# Mutating a minibinder against a carbohydrate-binding module

The surface covered by the binder lay on the CBM2 domain of alpha-L-arabinofuranosidase C from *Cellvibrio japonicus*. It spanned strands and loops, mixing tryptophans with polar side chains. Tryptophan offers a partner both a broad ring for nonpolar packing and an NH group for hydrogen bonding.

Target sequence: ACTYTIDSEWSTGFTANITLKNDTGAAINNWNVNWQYSSNRMTSGWNANFSGTNPYNATNMSWNGSIAPGQSISFGLQGEKNGSTAERPTVTGAACNSA

Starting minibinder, 94 residues: GYLDFTLSAKEIEEFKEALANGDITLEKGRDYIILTWNGKRAKFPADEPSVILKVSDDHRVKVIKFDHFGIVMLLDKNNEQVGQAAKVKYRYLN

Here is the predicted structure of the unmutated complex.
């Protein structure tokens, strides 16, 4: 299961945390996830390799690519509201599937 | 101003571990923020949204400042993240 949580928010921007929980019985290796905003824009992030310009993509670093059954990893990002509210997009990818 | 926050090769490896465990301190005053680890201190203006501090020939430390916490990470000389970044709640100075 993948969760998008807003950590902090101000008039023009926000930070968010994305958590990938392995709800399956098998290890997840080398995760790859995506999300898309209606209006918000990502400006930077940490603990993942980021690409894309909406939709955005994140892939694991060398040290956080393995998620044992029942375990989670997280990475973070900052962005701009771009005249809207802080969004809570759905995060998609194979690691987000439940058992 | 900044203070010297120079890290040896051994200290770089220890700093990576400290970041992964959250064993570093950010202190927030009215006009400045202080990064502290292993008796070393770096002071920088509170009004800058981020700062990159050269800590050795091959590494930098980046601090991204938010209202209630900062993100601290180690970078290589190409400004690419090395190891895990830490989310560090501020200790507030009076």
């Amino acid at each position: 299961a993948c969760t998008y949580t807003i950590d902090s928010e101000w008039s023009t921007g926000f930070t968010a945390n994305i958590t990938l929980k392995n709800d399956t019985g098998a290890a997840i290796n080398n995760w790859n996830v995506n999300w898309q905003y209606s209006s918000n824009r990502m400006t930077s992030g940490w603990n993942a390799n980021f690409s894309g310009t909406n939709p955005y993509n994140a892939t694991n670093m060398s040290w956080n690519g393995s998620i044992a059954p029942g375990q989670s990893i997280s990475f973070g990002l900052q962005g701009e509201k771009n005249g809207s509210t802080a969004e809570r997009p759905t995060v998609t990818g194979a690691a987000c599937n439940s058992a | 101003g900044y203070l010297d926050f120079t890290l040896s090769a051994k200290e770089i490896e220890e700093f990576k571990e400290a970041l992964a465990n959250g064993d570093i301190t950010l202190e927030k005053g009215r006009d400045y923020i202080i990064l502290t680890w292993n008796g070393k201190r770096a002071k920088f203006p509170a009004d800058e949204p981020s700062v990159i501090l050269k800590v050795s020939d091959d590494h930098r430390v980046k601090v991204i400042k938010f209202d209630h916490f900062g993100i601290v990470m180690l970078l290589d000389k190409n400004n690419e993240q090395v190891g895990q970044a830490a989310k560090v709640k501020y200790r507030y100075l009076n």

At the outset, binder residues I64, I71 and A85 rested against target W46, while binder F66 reached target W10, T15, W46 and Q78. Binder F69 lay against target T15, Q81 against target M61, and Q84 against target W63. Binder Q81 and the A85 backbone hydrogen-bonded to target N47, and binder K87 formed a salt bridge with target D7.

Each trial mutated the best design so far, called the incumbent. All structures and outcomes came from comparing computed models, and none was measured. Residues below belong to the binder unless marked as the target's.

## Trial 1: E17→K + G83→A

The takeaway for E17→K + G83→A was that predicted binding improved, and both mutations were kept. Helix position 17 had no lasting target contact, and loop position 83 grazed target N47 and W63 as either residue. Alanine restricts the backbone more than glycine and may have steadied the loop, where Q84 now hydrogen-bonded to target W63. Neither mutation was tested alone, however.

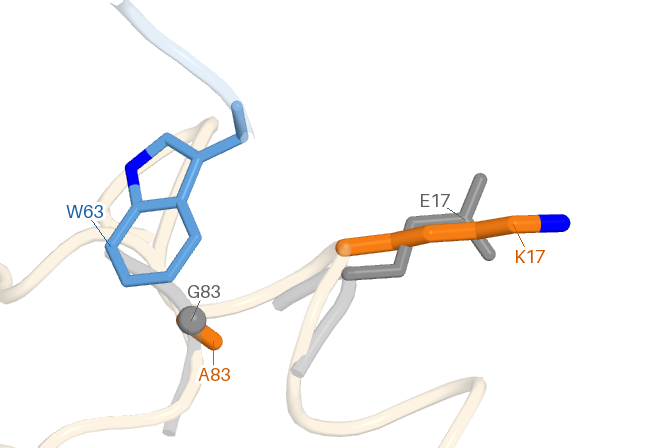
G83→A and E17→K are shown with target W63, with old side chains in gray, new ones in orange and target residues in blue. The close-ups each come from a single predicted structure, whose polar contacts are dashed; some don't hold up in repeat predictions, and the text doesn't count them.

## Trial 2: I64→L + Q84→P + K89→P

With I64→L + Q84→P + K89→P in place, predicted binding fell, so the incumbent stayed. Strand position 64 still met target W46, and strand position 89 remained outside the interface. Proline at 84 traded the hydrogen bond to target W63 for simple packing, and Q81 lost contact with target M61. Proline lacks glutamine's amide and constrains the backbone, making it a plausible cause.

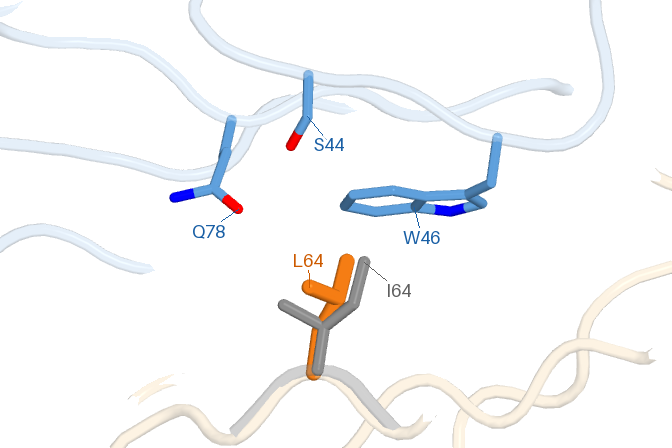
I64→L is shown with target S44, W46 and Q78.

## Trial 3: A83→G + Q84→P

Swapped into the incumbent, A83→G + Q84→P impaired modelled binding and was discarded. Glycine still brushed target N47 and W63, but proline again removed the hydrogen bond to target W63. F69 also shifted from target T15 to D7. The lost bond, a looser loop or both could have contributed.

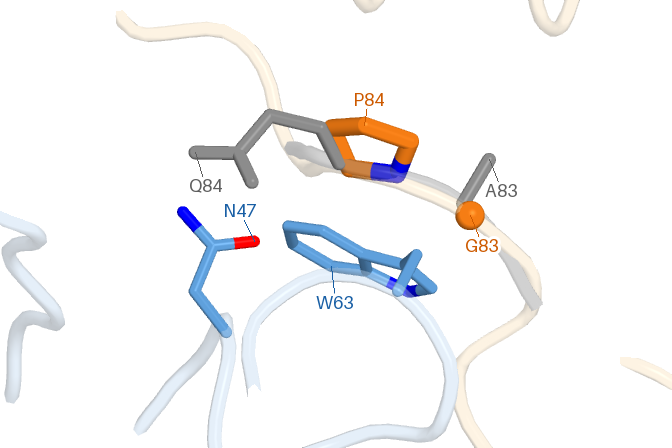
Q84→P and A83→G are shown with target N47 and W63.

## Trial 4: L3→Y + K65→F + L93→I

In terms of predicted binding, L3→Y + K65→F + L93→I was neither a gain nor a loss, and the incumbent stood. Loop positions 3 and 93 and strand position 65 made no persistent target contact before or after, even though 65 lay between two interface residues. New packing of F69 against target D7, and of Q84 against target N47, brought no evident benefit.

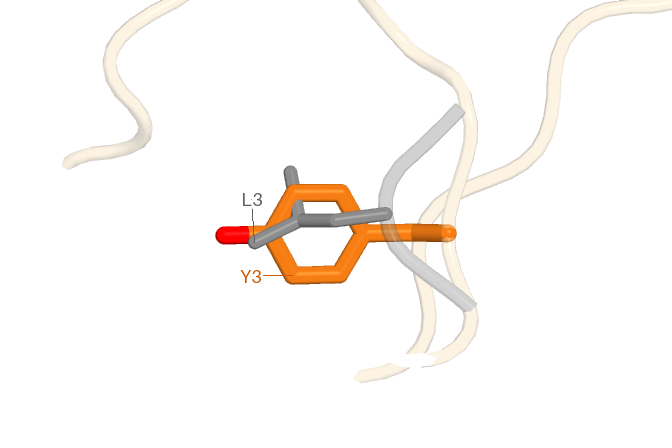
L3→Y is shown with the old binder overlaid on the new pose and no target residue near enough to draw.

## Trial 5: I64→L + A83→G + Q84→P

After I64→L + A83→G + Q84→P, the binder was predicted to hold the target more loosely, and the set was dropped. Leucine preserved packing against target W46, while glycine skimmed only target W63. Proline once more lay against that tryptophan without a hydrogen bond. F69 moved from target T15 to D7, and Q81 left target M61, suggesting that the disturbance reached beyond the mutated residues.

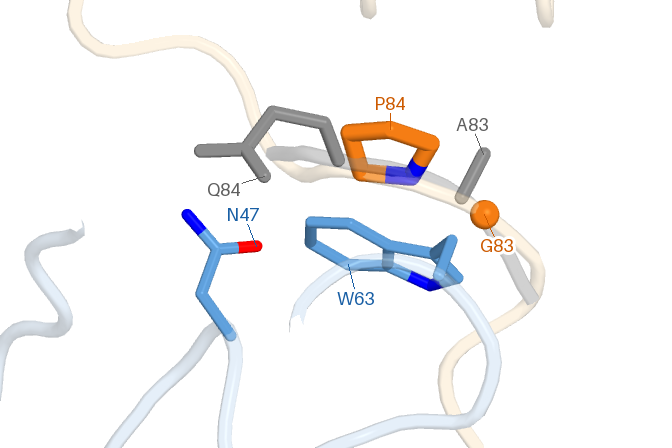
Q84→P and A83→G appear with target N47 and W63.

## Trial 6: K28→V + F66→G + Q81→E + A83→G

With K28→V + F66→G + Q81→E + A83→G in place, the modelled binder appeared to underperform the incumbent and was set aside. Glycine at loop position 66 gave up the ring's packing against target W10, T15, W46 and Q78, leaving only glancing contact with target S8 and T15. Glutamate at loop position 81 met target W46 and M61 and still bonded to the backbone of target N47, but lost the other hydrogen bond to that residue. Strand position 28 stayed off the interface, and position 83 remained marginal.

Elsewhere, F69 left target T15, K62 bonded to target S44, and I64 and the P49 backbone engaged target Q78. These gains apparently could not offset the losses, of which the aromatic ring was the most conspicuous.

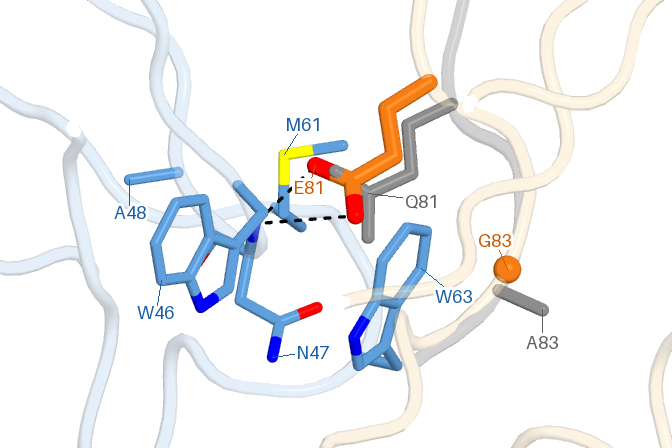
Q81→E and A83→G are shown with target W46, N47, A48, M61 and W63.

## Trial 7: I71→V + A85→S

The takeaway for I71→V + A85→S was that predicted binding deteriorated sharply, and neither was kept. Strand residue I71 and loop residue A85 had both leaned on target W46, with the A85 backbone bonding to target N47. The mutant could not be placed reliably, so its contacts were unknown. Valine is shorter than isoleucine and serine more polar than alanine, so either could have weakened the nonpolar cover over the tryptophan.

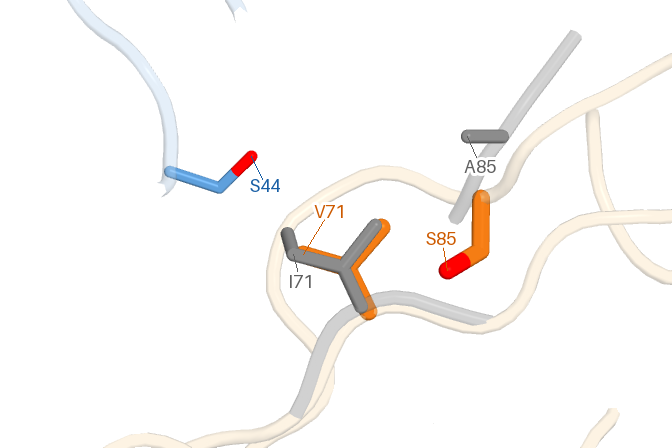
A85→S and I71→V are shown with target S44, with the old binder overlaid on the new pose.

## Trial 8: Q81→H + A85→L + K87→V

With Q81→H + A85→L + K87→V in place, computed binding fell steeply, and the incumbent remained. No dependable binding arrangement emerged. Valine at strand position 87 could not reproduce lysine's salt bridge to target D7. Histidine may have fitted glutamine's hydrogen bonds to target N47 poorly, and leucine may have been too bulky for alanine's place against target W46.

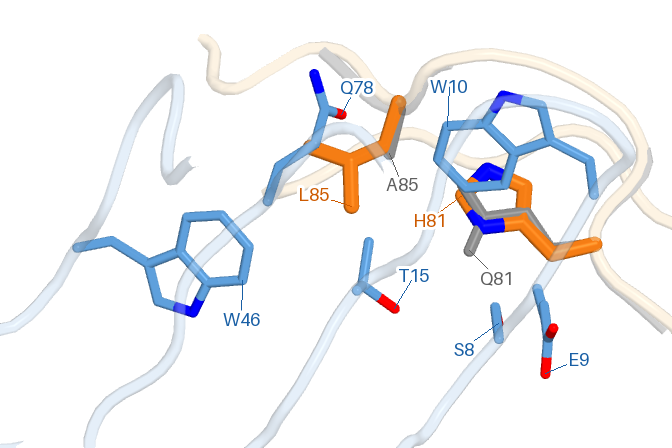
Q81→H and A85→L are shown with target S8, E9, W10, T15, W46 and Q78, with the old binder overlaid on the new pose.

## Trial 9: T25→S + H59→Y + I64→L + Q84→P

Introduced into the incumbent, T25→S + H59→Y + I64→L + Q84→P impaired predicted binding and was rejected. Strand positions 25 and 59 stayed outside the interface, and L64 maintained contact with target W46. As in trial 2, position 84 lost its hydrogen bond to target W63, and Q81 parted from target M61. Proline at 84 had now accompanied a decline in four different combinations, which strengthened the case against it.

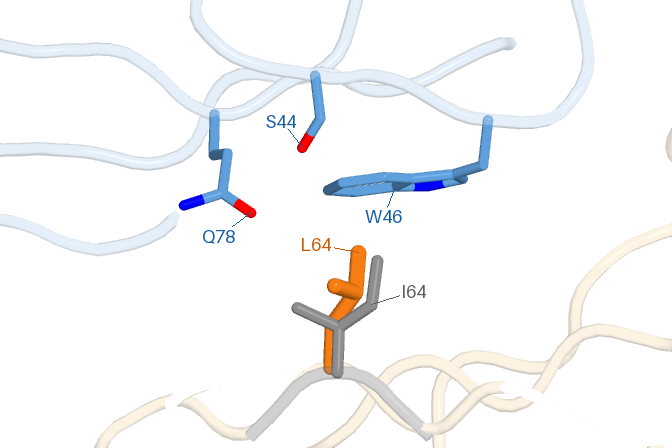
I64→L appears with target S44, W46 and Q78.

## Trial 10: S8→T + K43→E + I64→L + K89→P

In terms of predicted binding, S8→T + K43→E + I64→L + K89→P was a slight improvement, and all four were carried forward. Loop position 8 and strand positions 43 and 89 had no stable target contact in either form, and leucine took over isoleucine's packing against target W46. F69 gained contact with target D7, but it had also done so in rejected designs, so the contacts did not explain the gain. The tolerance of L64 and P89 here further implicated Q84→P in trial 2.

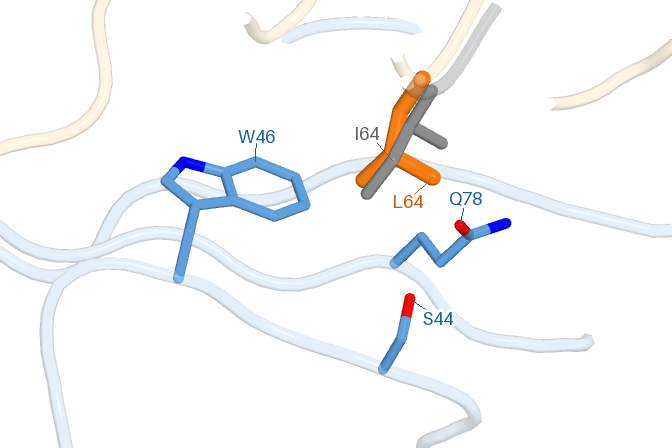
I64→L is drawn with target S44, W46 and Q78.

## Trial 11: I24→V + I33→T + D67→E

After I24→V + I33→T + D67→E, the binder was expected to hold the target slightly more tightly, and it became the incumbent. Loop position 24 and strand position 33 remained off the interface. At loop position 67, glutamate, one methylene longer than aspartate, just reached target S8. This faint new contact might have helped, but its effect was not isolated.

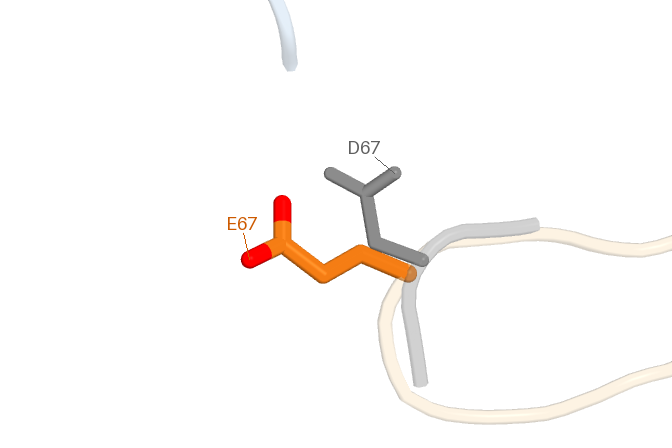
D67→E is shown with no target residue near enough to draw.

## Trial 12: L19→I + F66→K + E67→D + M73→A

With L19→I + F66→K + E67→D + M73→A in place, the modelled binder fell far short of the incumbent and was discarded. Its position on the target was too uncertain to assign contacts. Helix residue L19 had been outside the interface, E67 had grazed target S8, and strand residue M73 had brushed target W46. F66 had been the most extensively engaged, so placing a charged lysine where its ring met target W10 and W46 was the likeliest cause.

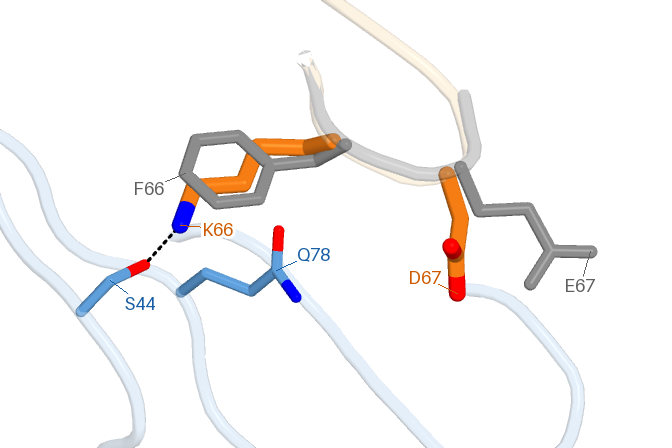
F66→K and E67→D are shown with target S44 and Q78, with the old binder overlaid on the new pose.

## Trial 13: Q81→K + V82→W + A83→Y + Q84→A

The takeaway for Q81→K + V82→W + A83→Y + Q84→A was that predicted binding deteriorated greatly, leaving the incumbent in place. The two glutamines had hydrogen-bonded to target N47 and W63, while the small loop residues between them made only light contact. The mutant yielded no trustworthy complex. Removing both amides while adding two large aromatic side chains probably spoiled the loop's fit.

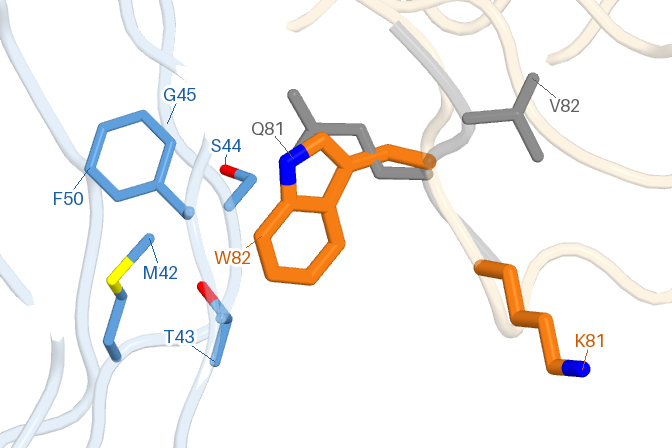
V82→W and Q81→K are shown with target M42, T43, S44, G45 and F50, with the old binder overlaid on the new pose.

## Trial 14: V82→F + Q84→W

With V82→F + Q84→W in place, computed binding fell sharply, and the pair was rejected. Position 82 went from grazing target W63 to forming a backbone hydrogen bond with it. Tryptophan at 84 lay against target N47, W63 and N64 but gave up glutamine's hydrogen bond, and F69 lost a contact with target S8. The new contacts did not add up to a better interface, perhaps because the loop accommodated bulky rings poorly.

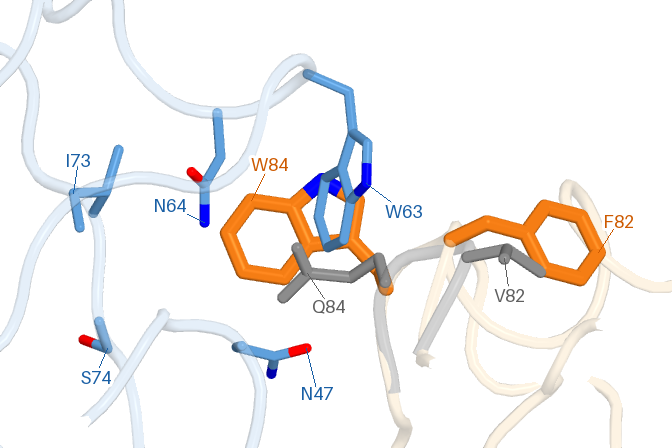
Q84→W and V82→F are shown with target N47, W63, N64, I73 and S74.

## Trial 15: V24→I + L53→I + A86→S

Swapped into the incumbent, V24→I + L53→I + A86→S left predicted binding about the same and was not adopted. Loop position 24 and strand positions 53 and 86 made no sustained target contact before or after, consistent with the neutral result.

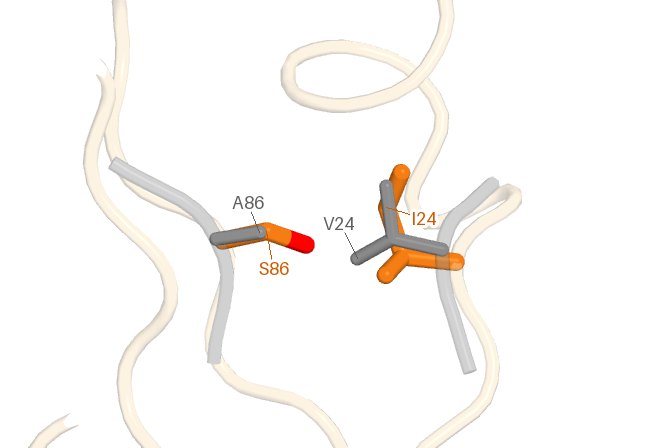
V24→I and A86→S are shown with no target residue near enough to draw.

## The resulting design

The best design was that of trial 11, carrying S8→T + E17→K + I24→V + I33→T + K43→E + I64→L + D67→E + G83→A + K89→P. It was predicted to bind far better than the starting design, and its interface was modelled with confidence.

Final sequence: GYLDFTLTAKEIEEFKKALANGDVTLEKGRDYTILTWNGKRAEFPADEPSVILKVSDDHRVKVLKFEHFGIVMLLDKNNEQVAQAAKVPYRYLN

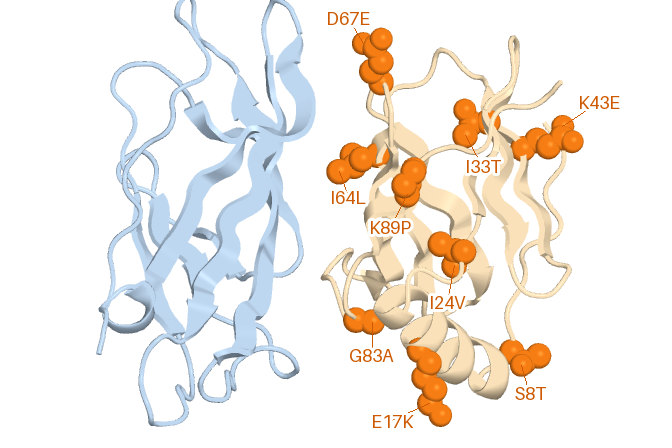
The final complex is shown with the target in pale blue, the binder in pale orange and side chains that differ from the start as orange spheres.

## What the target wanted from a binder

The predictions favored nonpolar cover over target W46, supplied by leucine or isoleucine at 64, isoleucine at 71 and a small alanine at 85. Phenylalanine at 66 extended that cover to target W10, T15 and Q78, while F69 lay against target D7, S8 and T15. The favored polar contacts were hydrogen bonds from Q81 and the A85 backbone to target N47, a hydrogen bond between Q84 and target W63, and the salt bridge from K87 to target D7.

Predicted gains came with modest mutations that preserved this core, in sets that included alanine at 83 and glutamate at 67. Although mutations were always tested in groups, the predictions argued against removing the ring at 66, trimming 71, making 85 polar or larger, replacing Q81 or K87, putting proline at 84, or crowding positions 82 to 84 with aromatic side chains.